The target is GATA transcription factor 1 from Mesangiospermae, possibly a single domain of it: MEPPPPPAAAKERRRCWHCEAEETPQWRAGPYGPKTLCNACGVRFKSGRLVPEYRPANSPTFSSEKHSNSHRKILEMRRKNGVEV

The starting binder is a nanobody (VHH), numbered sequentially along its chain: QVQLVESGGGSVQAGGSLRLSCAASGNLPPDAFMGWFRQAPGKEREGVAALRLYTGRAYYADSVKGRFTVSLDNAKNTVYLQMNSLKPEDTALYYCAAVELGLGRSSGRSAVEKYWGQGTQVTVSA

Modelled complex:
Amino acid sequence: MEPPPPPAAAKERRRCWHCEAEETPQWRAGPYGPKTLCNACGVRFKSGRLVPEYRPANSPTFSSEKHSNSHRKILEMRRKNGVEV
Amino acid sequence: QVQLVESGGGSVQAGGSLRLSCAASGNLPPDAFMGWFRQAPGKEREGVAALRLYTGRAYYADSVKGRFTVSLDNAKNTVYLQMNSLKPEDTALYYCAAVELGLGRSSGRSAVEKYWGQGTQVTVSA
Repeated sequence: MEPPPPPAAAKERRRCWHCEAEETPQWRAGPYGPKTLCNACGVRFKSGRLVPEYRPANSPTFSSEKHSNSHRKILEMRRKNGVEV
Repeated sequence: QVQLVESGGGSVQAGGSLRLSCAASGNLPPDAFMGWFRQAPGKEREGVAALRLYTGRAYYADSVKGRFTVSLDNAKNTVYLQMNSLKPEDTALYYCAAVELGLGRSSGRSAVEKYWGQGTQVTVSA
């Protein structure tokens, strides 16, 4: 009988440090180190558009009250709330 | 400005434990990460463990999961790193850090600000 696979700790699911997605086609580097961002957040980071209000639409932590996947909408939300853009 | 002061480093034998502390002063943004990076001789600085202040959720590098625990004392504005089952490979200079994302000035682009402590040495002998 083959032994069971090692506990999830040896291959614990990575979680995007920004949006908490656990599945992504590629893990990317972010400001916290290598393989800390999902693909969507990593692309946003490299293009200079990763901000606290950004979440991919499929993110488990997306909230329409706090987040958007549109950078233009994020800037609009910040202006309405008096936050410097 | 944020100022970070680490303490708790030292020397221990393999299998031992240490607890690092990082007291923050100044105004931390609510959605910052606060935690530790480490740098071993001849290697690049790497993230070890961090808390996202807004949610309280902890994040760990694969090499320390299950052995290290990061926690926050809100009243003291202090983040702790409990390091158990230490190995010689954990020997490094450990830096407290705060990492903030925001918008860059007048560009509409994100900006990353990092604040660093002076570092505290952790040495684990075989």

All structures and binding outcomes here are computed predictions, not experimental measurements.

With G102L, G104S and G108E applied to CDR3 in trial 1, binding to the target is predicted to be enhanced over the starting design. Binder E108 keeps the glycine's backbone hydrogen bond to target H71 and adds packing against target L75. Binder L102, like the glycine before it, only grazes target V51, and position 104 still has no stable contact. The new packing may help, although no substitution is tested alone. This variant becomes the current lead.

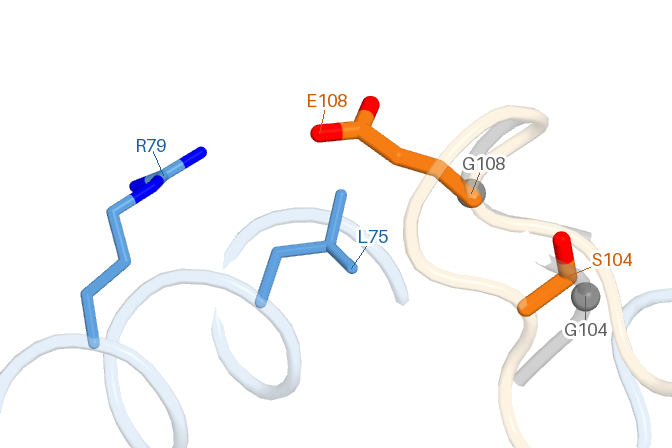
G108E and G104S with target L75 and R79, old side chains in gray, new ones in orange and target residues in blue. Each close-up shows one of several predicted models, with close polar atoms joined by dashes; the description keeps to bonds found in a majority of the models.

Trial 2 is the CDR3 mutant L101A; predicted target binding is diminished. In the current lead, binder L101 lies against target L50, V51 and P52, whereas the mutant cannot be placed reliably on the target. A methyl group is probably too short to cover this nonpolar patch, so the leucine stays.

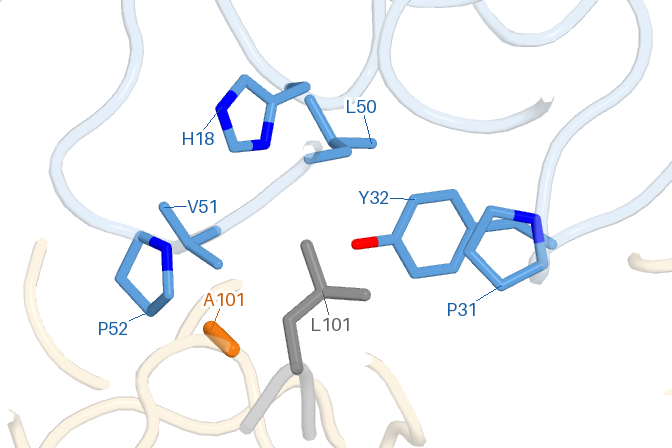
L101A overlaid on the earlier pose, with target Y32, L50, V51 and P52.

For the trial 3 variant, R52F and Y59R in CDR2 with S110W in CDR3, predicted target affinity is far lower than for the current lead. No dependable binding mode emerges. In the lead, binder R52 hydrogen-bonds to the backbone of target H18, Y59 packs against target W17 and hydrogen-bonds to E20, and S110 bonds to the backbone of target G48 and L50. Phenylalanine cannot donate a side-chain hydrogen bond, and tryptophan may crowd the serine's site, but the effects cannot be separated. The variant is discarded.

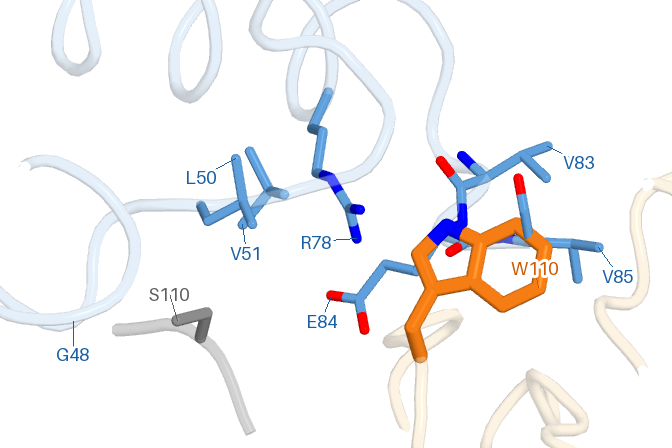
S110W overlaid on the earlier pose, with target G48, L50, V51 and R78.

With R105L alone applied to CDR3 in trial 4, modelled binding is enhanced. Binder R105 packs only against target E84. The leucine packs against target R78, R79 and E84, and its backbone hydrogen-bonds to the last two. Binder E108 also gains a salt bridge to target R79. Removing a positive charge plausibly lets the loop settle closer to these arginines, whose aliphatic stems can accommodate a leucine. The mutant becomes the current lead.

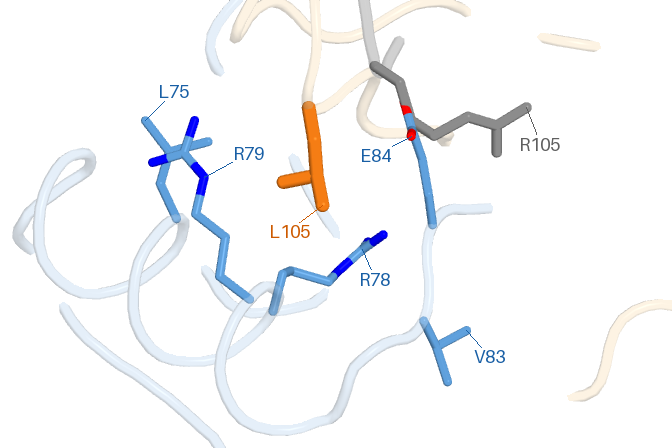
R105L with target L75, R78, R79 and E84.

Trial 5 is the mutant Y54S in CDR2 with L105P and S106R in CDR3; predicted binding is roughly preserved. Binder position 54 loses its hydrogen bond to target K66, position 105 loses its contacts with target R78, R79 and E84, and position 106 gives up a marginal contact with E84. These losses do not explain the level outcome. They suggest that the benefit of R105L may owe more to removing arginine than to leucine's own packing. The current lead is retained.

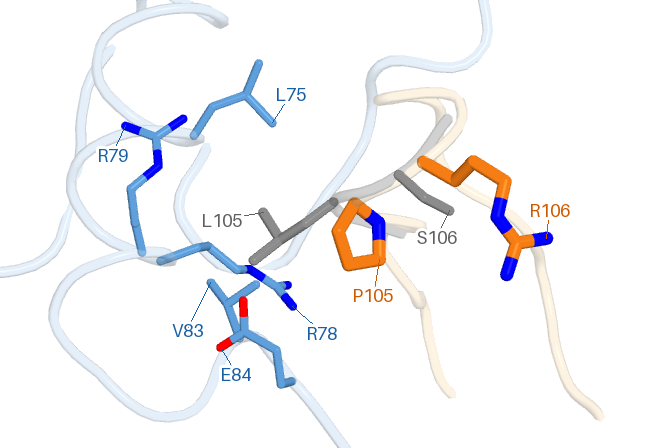
L105P and S106R with target R78, R79 and E84.

The trial 6 variant carries L101I, L105R and K114T, all in CDR3, and its computed affinity is lower than that of the current lead. Binder I101 keeps contact with target L50 but not V51 or P52. The restored R105 again reaches only target E84, and T114 lacks the lysine's hydrogen bond to the backbone of target P31. Reversing the favorable substitution of trial 4 probably contributes, so the loss cannot be assigned to isoleucine. None of these is kept.

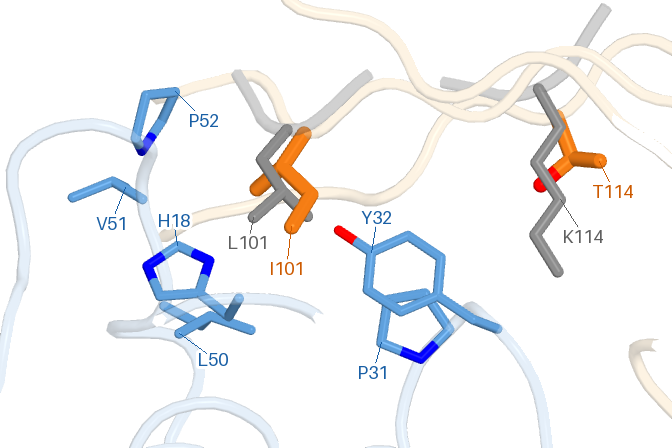
L101I and K114T with target P31, L50, V51 and P52.

With A50S in CDR2 and L103G and L105Y in CDR3 applied in trial 7, binding is predicted to be greatly reduced. The variant's placement is uncertain. In the current lead, binder A50 only brushes target W17, L105 rests on target R78 and R79, and L103 spans target V51, L75 and R78. Glycine removes that spanning side chain entirely, a plausible cause, though the serine and tyrosine may also matter. The lead is unchanged.

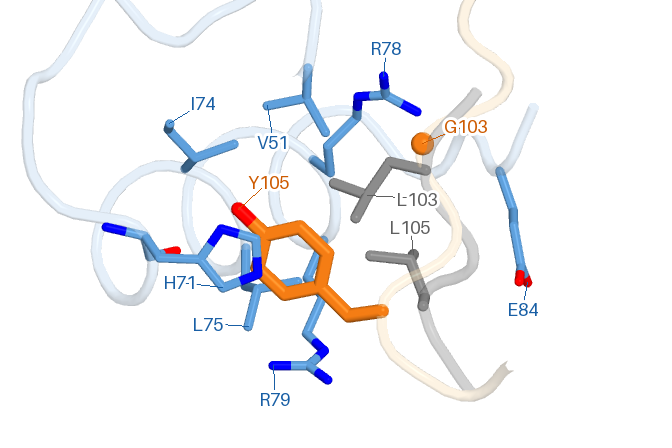
L105Y and L103G overlaid on the earlier pose, with target V51, L75, R78 and R79.

Trial 8 is the mutant Y59D in CDR2 with L102E and S110N in CDR3; predicted binding is sharply diminished. No reliable complex is obtained. Aspartate replaces a binder ring that packs against target R15, W17 and E20, and would put negative charge near E20. Glutamate replaces a nonpolar contact with target V85, and asparagine may not reproduce the serine's hydrogen bonds to the target backbone from G48 to L50. Any of these could contribute, and the mutant is dropped.

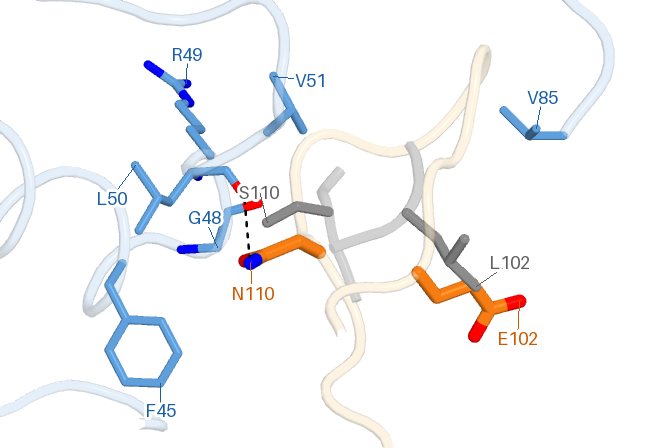
S110N and L102E with target G48, R49, L50 and V85.

For the trial 9 variant, L102I, L103Y and R109I in CDR3, modelled affinity is far below that of the current lead. Its position on the target is unresolved. Binder L102 normally contacts target V85, and tyrosine may be too bulky for the space L103 fills among target V51, L75 and R78. Isoleucine at 109 removes a like charge near target R49, but cannot make the arginine's hydrogen bond to the backbone of target S47. The lead stands.

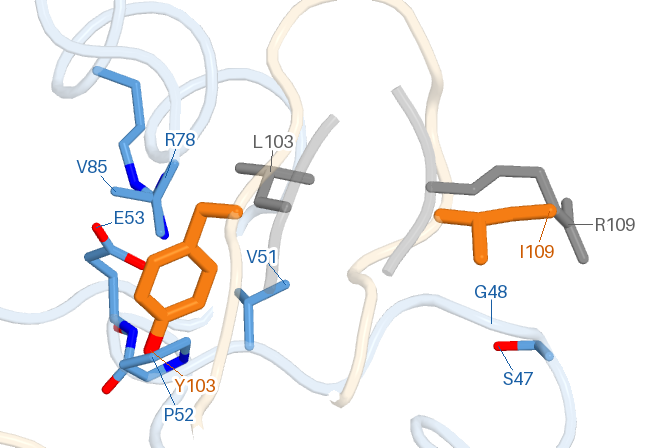
L103Y and R109I overlaid on the earlier pose, with target S47, V51 and R78.

With R52I and T55N in CDR2 and V112L in CDR3 applied in trial 10, binding is expected to be reduced. Binder I52 loses the hydrogen bond to the backbone of target H18 and only skims E20, although a like charge near target R55 is removed. Binder position 55 remains out of contact, and L112 packs against target P31 as valine does. Binder L101 also loses target V51 and P52. Weaker contacts in both loops may explain the decline, and the variant is set aside.

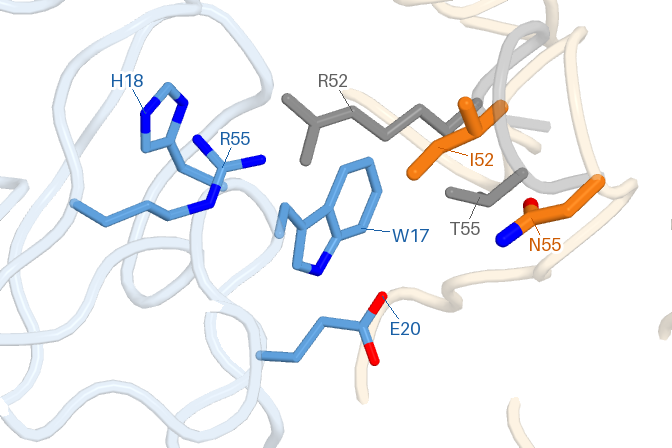
R52I and T55N with target W17, H18, E20 and R55.

Trial 11 is the mutant F33D in CDR1, A58Y in CDR2 and L101I in CDR3; predicted binding is enhanced. Binder F33 packs against target W17 and Y32, whereas D33 leaves W17 and adds a hydrogen bond to Y32, whose hydroxyl suits a carboxylate. Binder A50 now packs against both rings. Position 58, previously without stable contact, gains a backbone hydrogen bond to target R15. Binder I101 holds target L50 and V51 but not P52, and R52 loses its bond to target H18. The new polar contacts may outweigh the losses, and all three substitutions enter the current lead.

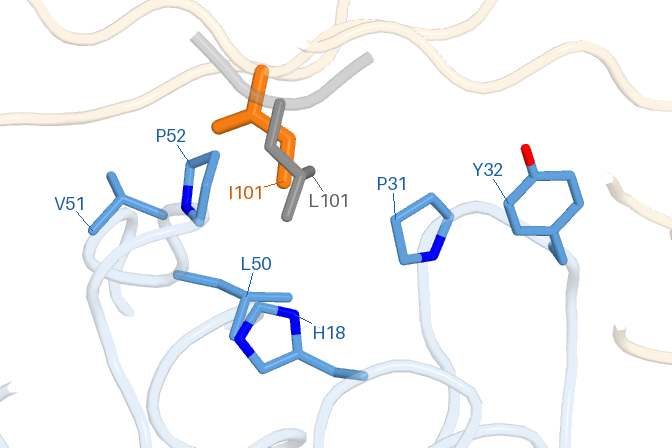
L101I with target Y32, L50, V51 and P52.

The trial 12 variant combines D31Q and D33Y in CDR1 with Y59S in CDR2, and its predicted affinity is far lower than that of the current lead. Binder Q31 makes fuller contact with target P52, but Y33 packs against target Y32 without the aspartate's hydrogen bond. Binder S59 keeps only target W17, losing R15 and E20, and neighboring Y58 loses its bond to R15. Serine appears too short to replace the tyrosine, though position 33 may share responsibility. The variant is not kept.

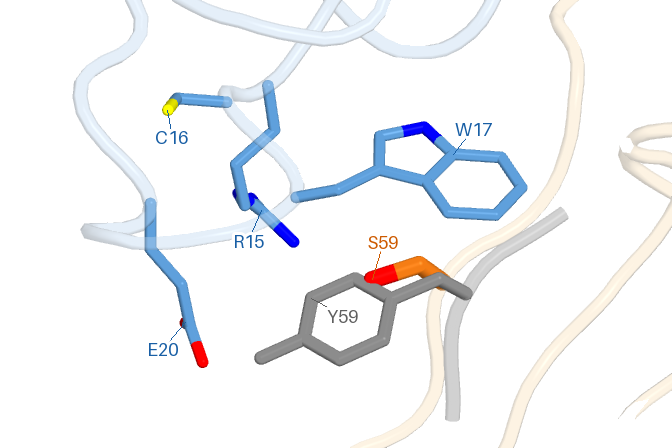
Y59S with target R15, W17 and E20.

With D31S in CDR1 and S106R and S107T in CDR3 applied in trial 13, computed binding is enhanced. Binder position 31 makes only a glancing contact with target P52 before and after, and neither 106 nor 107 engages the target consistently. The contacts therefore do not explain the gain. This variant becomes the current lead.

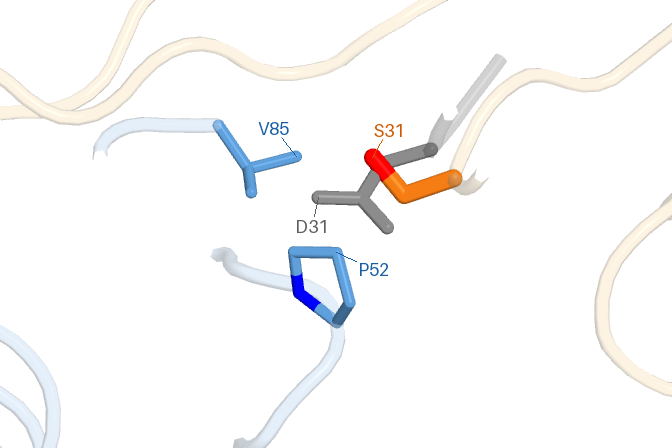
D31S with target P52 and V85.

Trial 14 is the mutant Y58T in CDR2 with I101F and L102G in CDR3; predicted binding is greatly diminished. The mutant has no trustworthy placement. In the current lead, binder Y58 packs against target M1 and bonds through its backbone to R15, while I101 covers target L50 and V51. A rigid ring may fit that patch poorly, and glycine may loosen the loop even though L102 has no stable contact. The lead is retained.

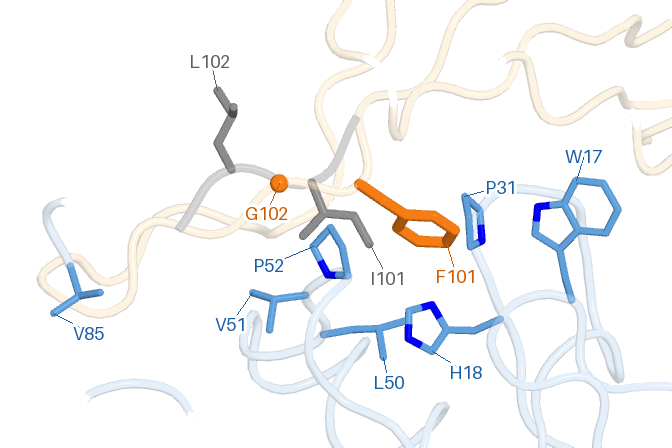
I101F and L102G with target L50, V51, P52 and V85.

For the trial 15 variant, L102F, L103I and E108D in CDR3, expected affinity is far lower than for the current lead. Binder position 102 stays out of contact, and I103 keeps the leucine's partners, target V51, L75 and R78. Binder D108 retains target H71 and L75 but loses the salt bridge to R79, which binder L105 also ceases to contact. Aspartate may be too short to hold the loop against this helix, although it is not tested alone. The variant is discarded.

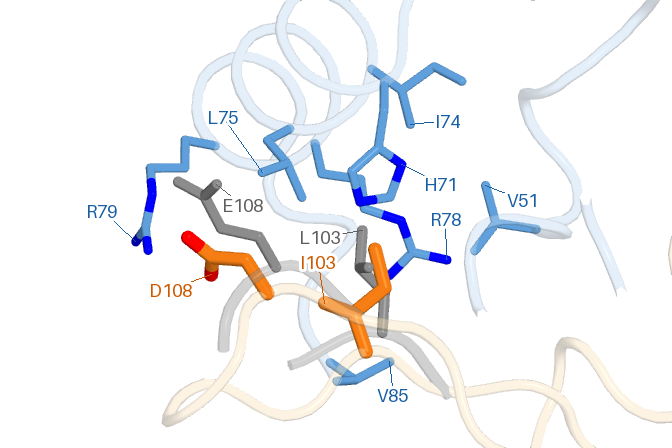
L103I and E108D with target V51, H71, L75, R78 and R79.

With L51P, R52P and Y54L applied to CDR2 in trial 16, binding is predicted to be greatly reduced. Binder P51 gains packing against target Y32, and L54 keeps target P52 while adding a backbone bond to target R55. However, binder position 52 loses its hydrogen bond to the backbone of target W17, D33 loses target Y32, and Y58 loses its bond to target R15. Consecutive prolines probably distort the strand and displace neighboring contacts. The current lead is unchanged.

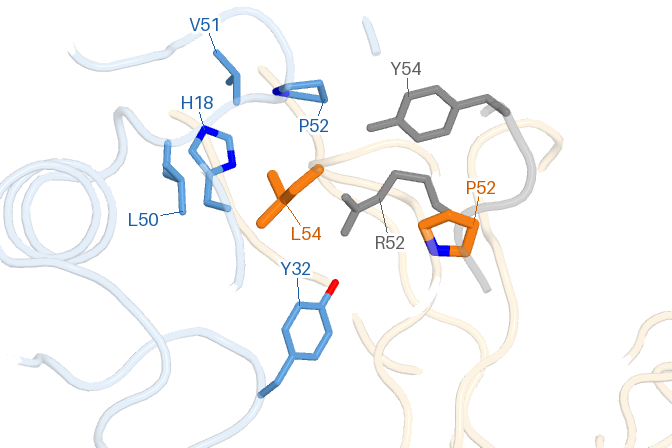
Y54L and R52P, with the old binder overlaid on the new pose, near target H18, Y32 and P52.

Trial 17 is the mutant Y58F in CDR2 with I101Q and V112Y in CDR3; modelled binding is sharply diminished. Binder F58 keeps the backbone bond to target R15 but loses M1. Binder Q101 trades packing against target L50 for a hydrogen bond to its backbone, while contacting V51 and P52. Binder Y112 retains target P31 and F45. A polar amide may be costly on the nonpolar patch, but the contacts only partly explain so large a decline. The mutant is dropped.

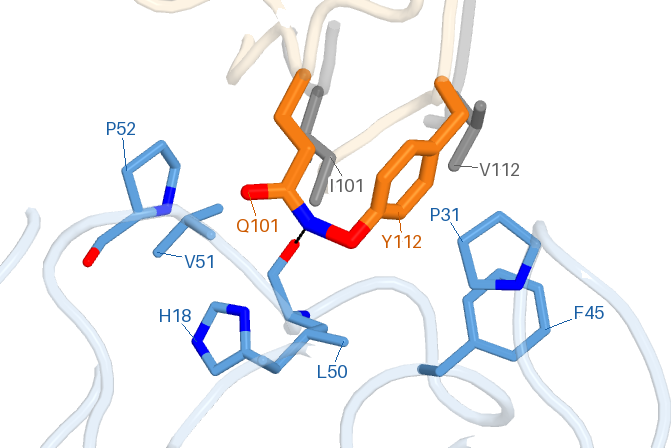
I101Q and V112Y with target P31, F45, L50 and V51.

The trial 18 variant carries S31D in CDR1 with Y54L and Y58T in CDR2, and its predicted affinity is lower than that of the current lead. Binder position 31 still only grazes target P52, and position 54 loses its packing there. Binder T58 merely brushes target W17, without the tyrosine's contact with M1 or backbone bond to R15. These losses may account for the result, and the lead is retained.

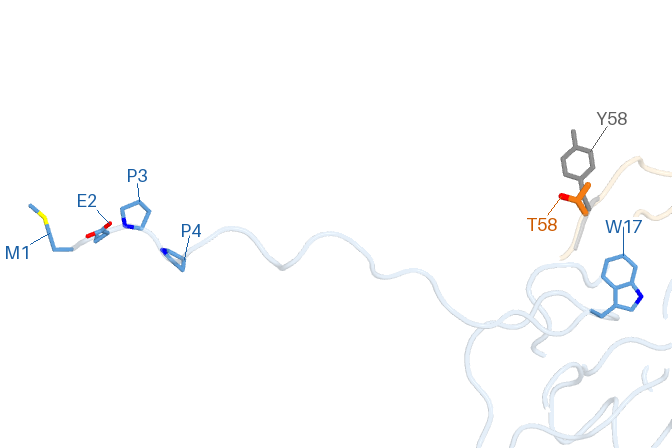
Y58T with target M1, P3, P4 and W17.

The best design overall is that of trial 13, which accumulates the substitutions of trials 1, 4, 11 and 13. Its interface is modelled with confidence, and it is predicted to bind far better than the starting design. Its sequence is: QVQLVESGGGSVQAGGSLRLSCAASGNLPPSADMGWFRQAPGKEREGVAALRLYTGRYYYADSVKGRFTVSLDNAKNTVYLQMNSLKPEDTALYYCAAVEILLSLRTERSAVEKYWGQGTQVTVSA

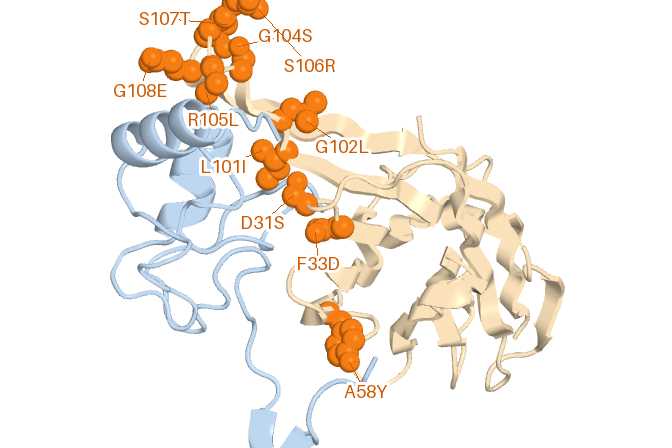
The final complex, with the target in pale blue, the binder in pale orange and side chains that differ from the start as orange spheres.

The predictions favor a CDR3 with medium-sized aliphatic side chains: leucine or isoleucine at binder 101 on target L50 and V51, and leucine at 103 among target V51, L75 and R78. Near target R79, they favor glutamate at binder 108 and leucine over arginine at 105. Binder R109, S110 and K114 supply hydrogen bonds to the target backbone, and V112 covers target P31 and F45. Elsewhere, the favored design pairs binder D33 with target Y32, R52 with the backbone of target W17, Y58 with target M1 and R15, and Y59 with target R15, W17 and E20. Salt bridges join binder R57 to target E20 and framework D62 to target R14.

The clearest things to avoid are alanine at binder 101 and arginine at 105, each compared in isolation. Combined substitutions argue less directly against aromatic or polar residues at 101, replacing L103, shortening E108, enlarging S110, losing Y59 and placing prolines at 51 and 52.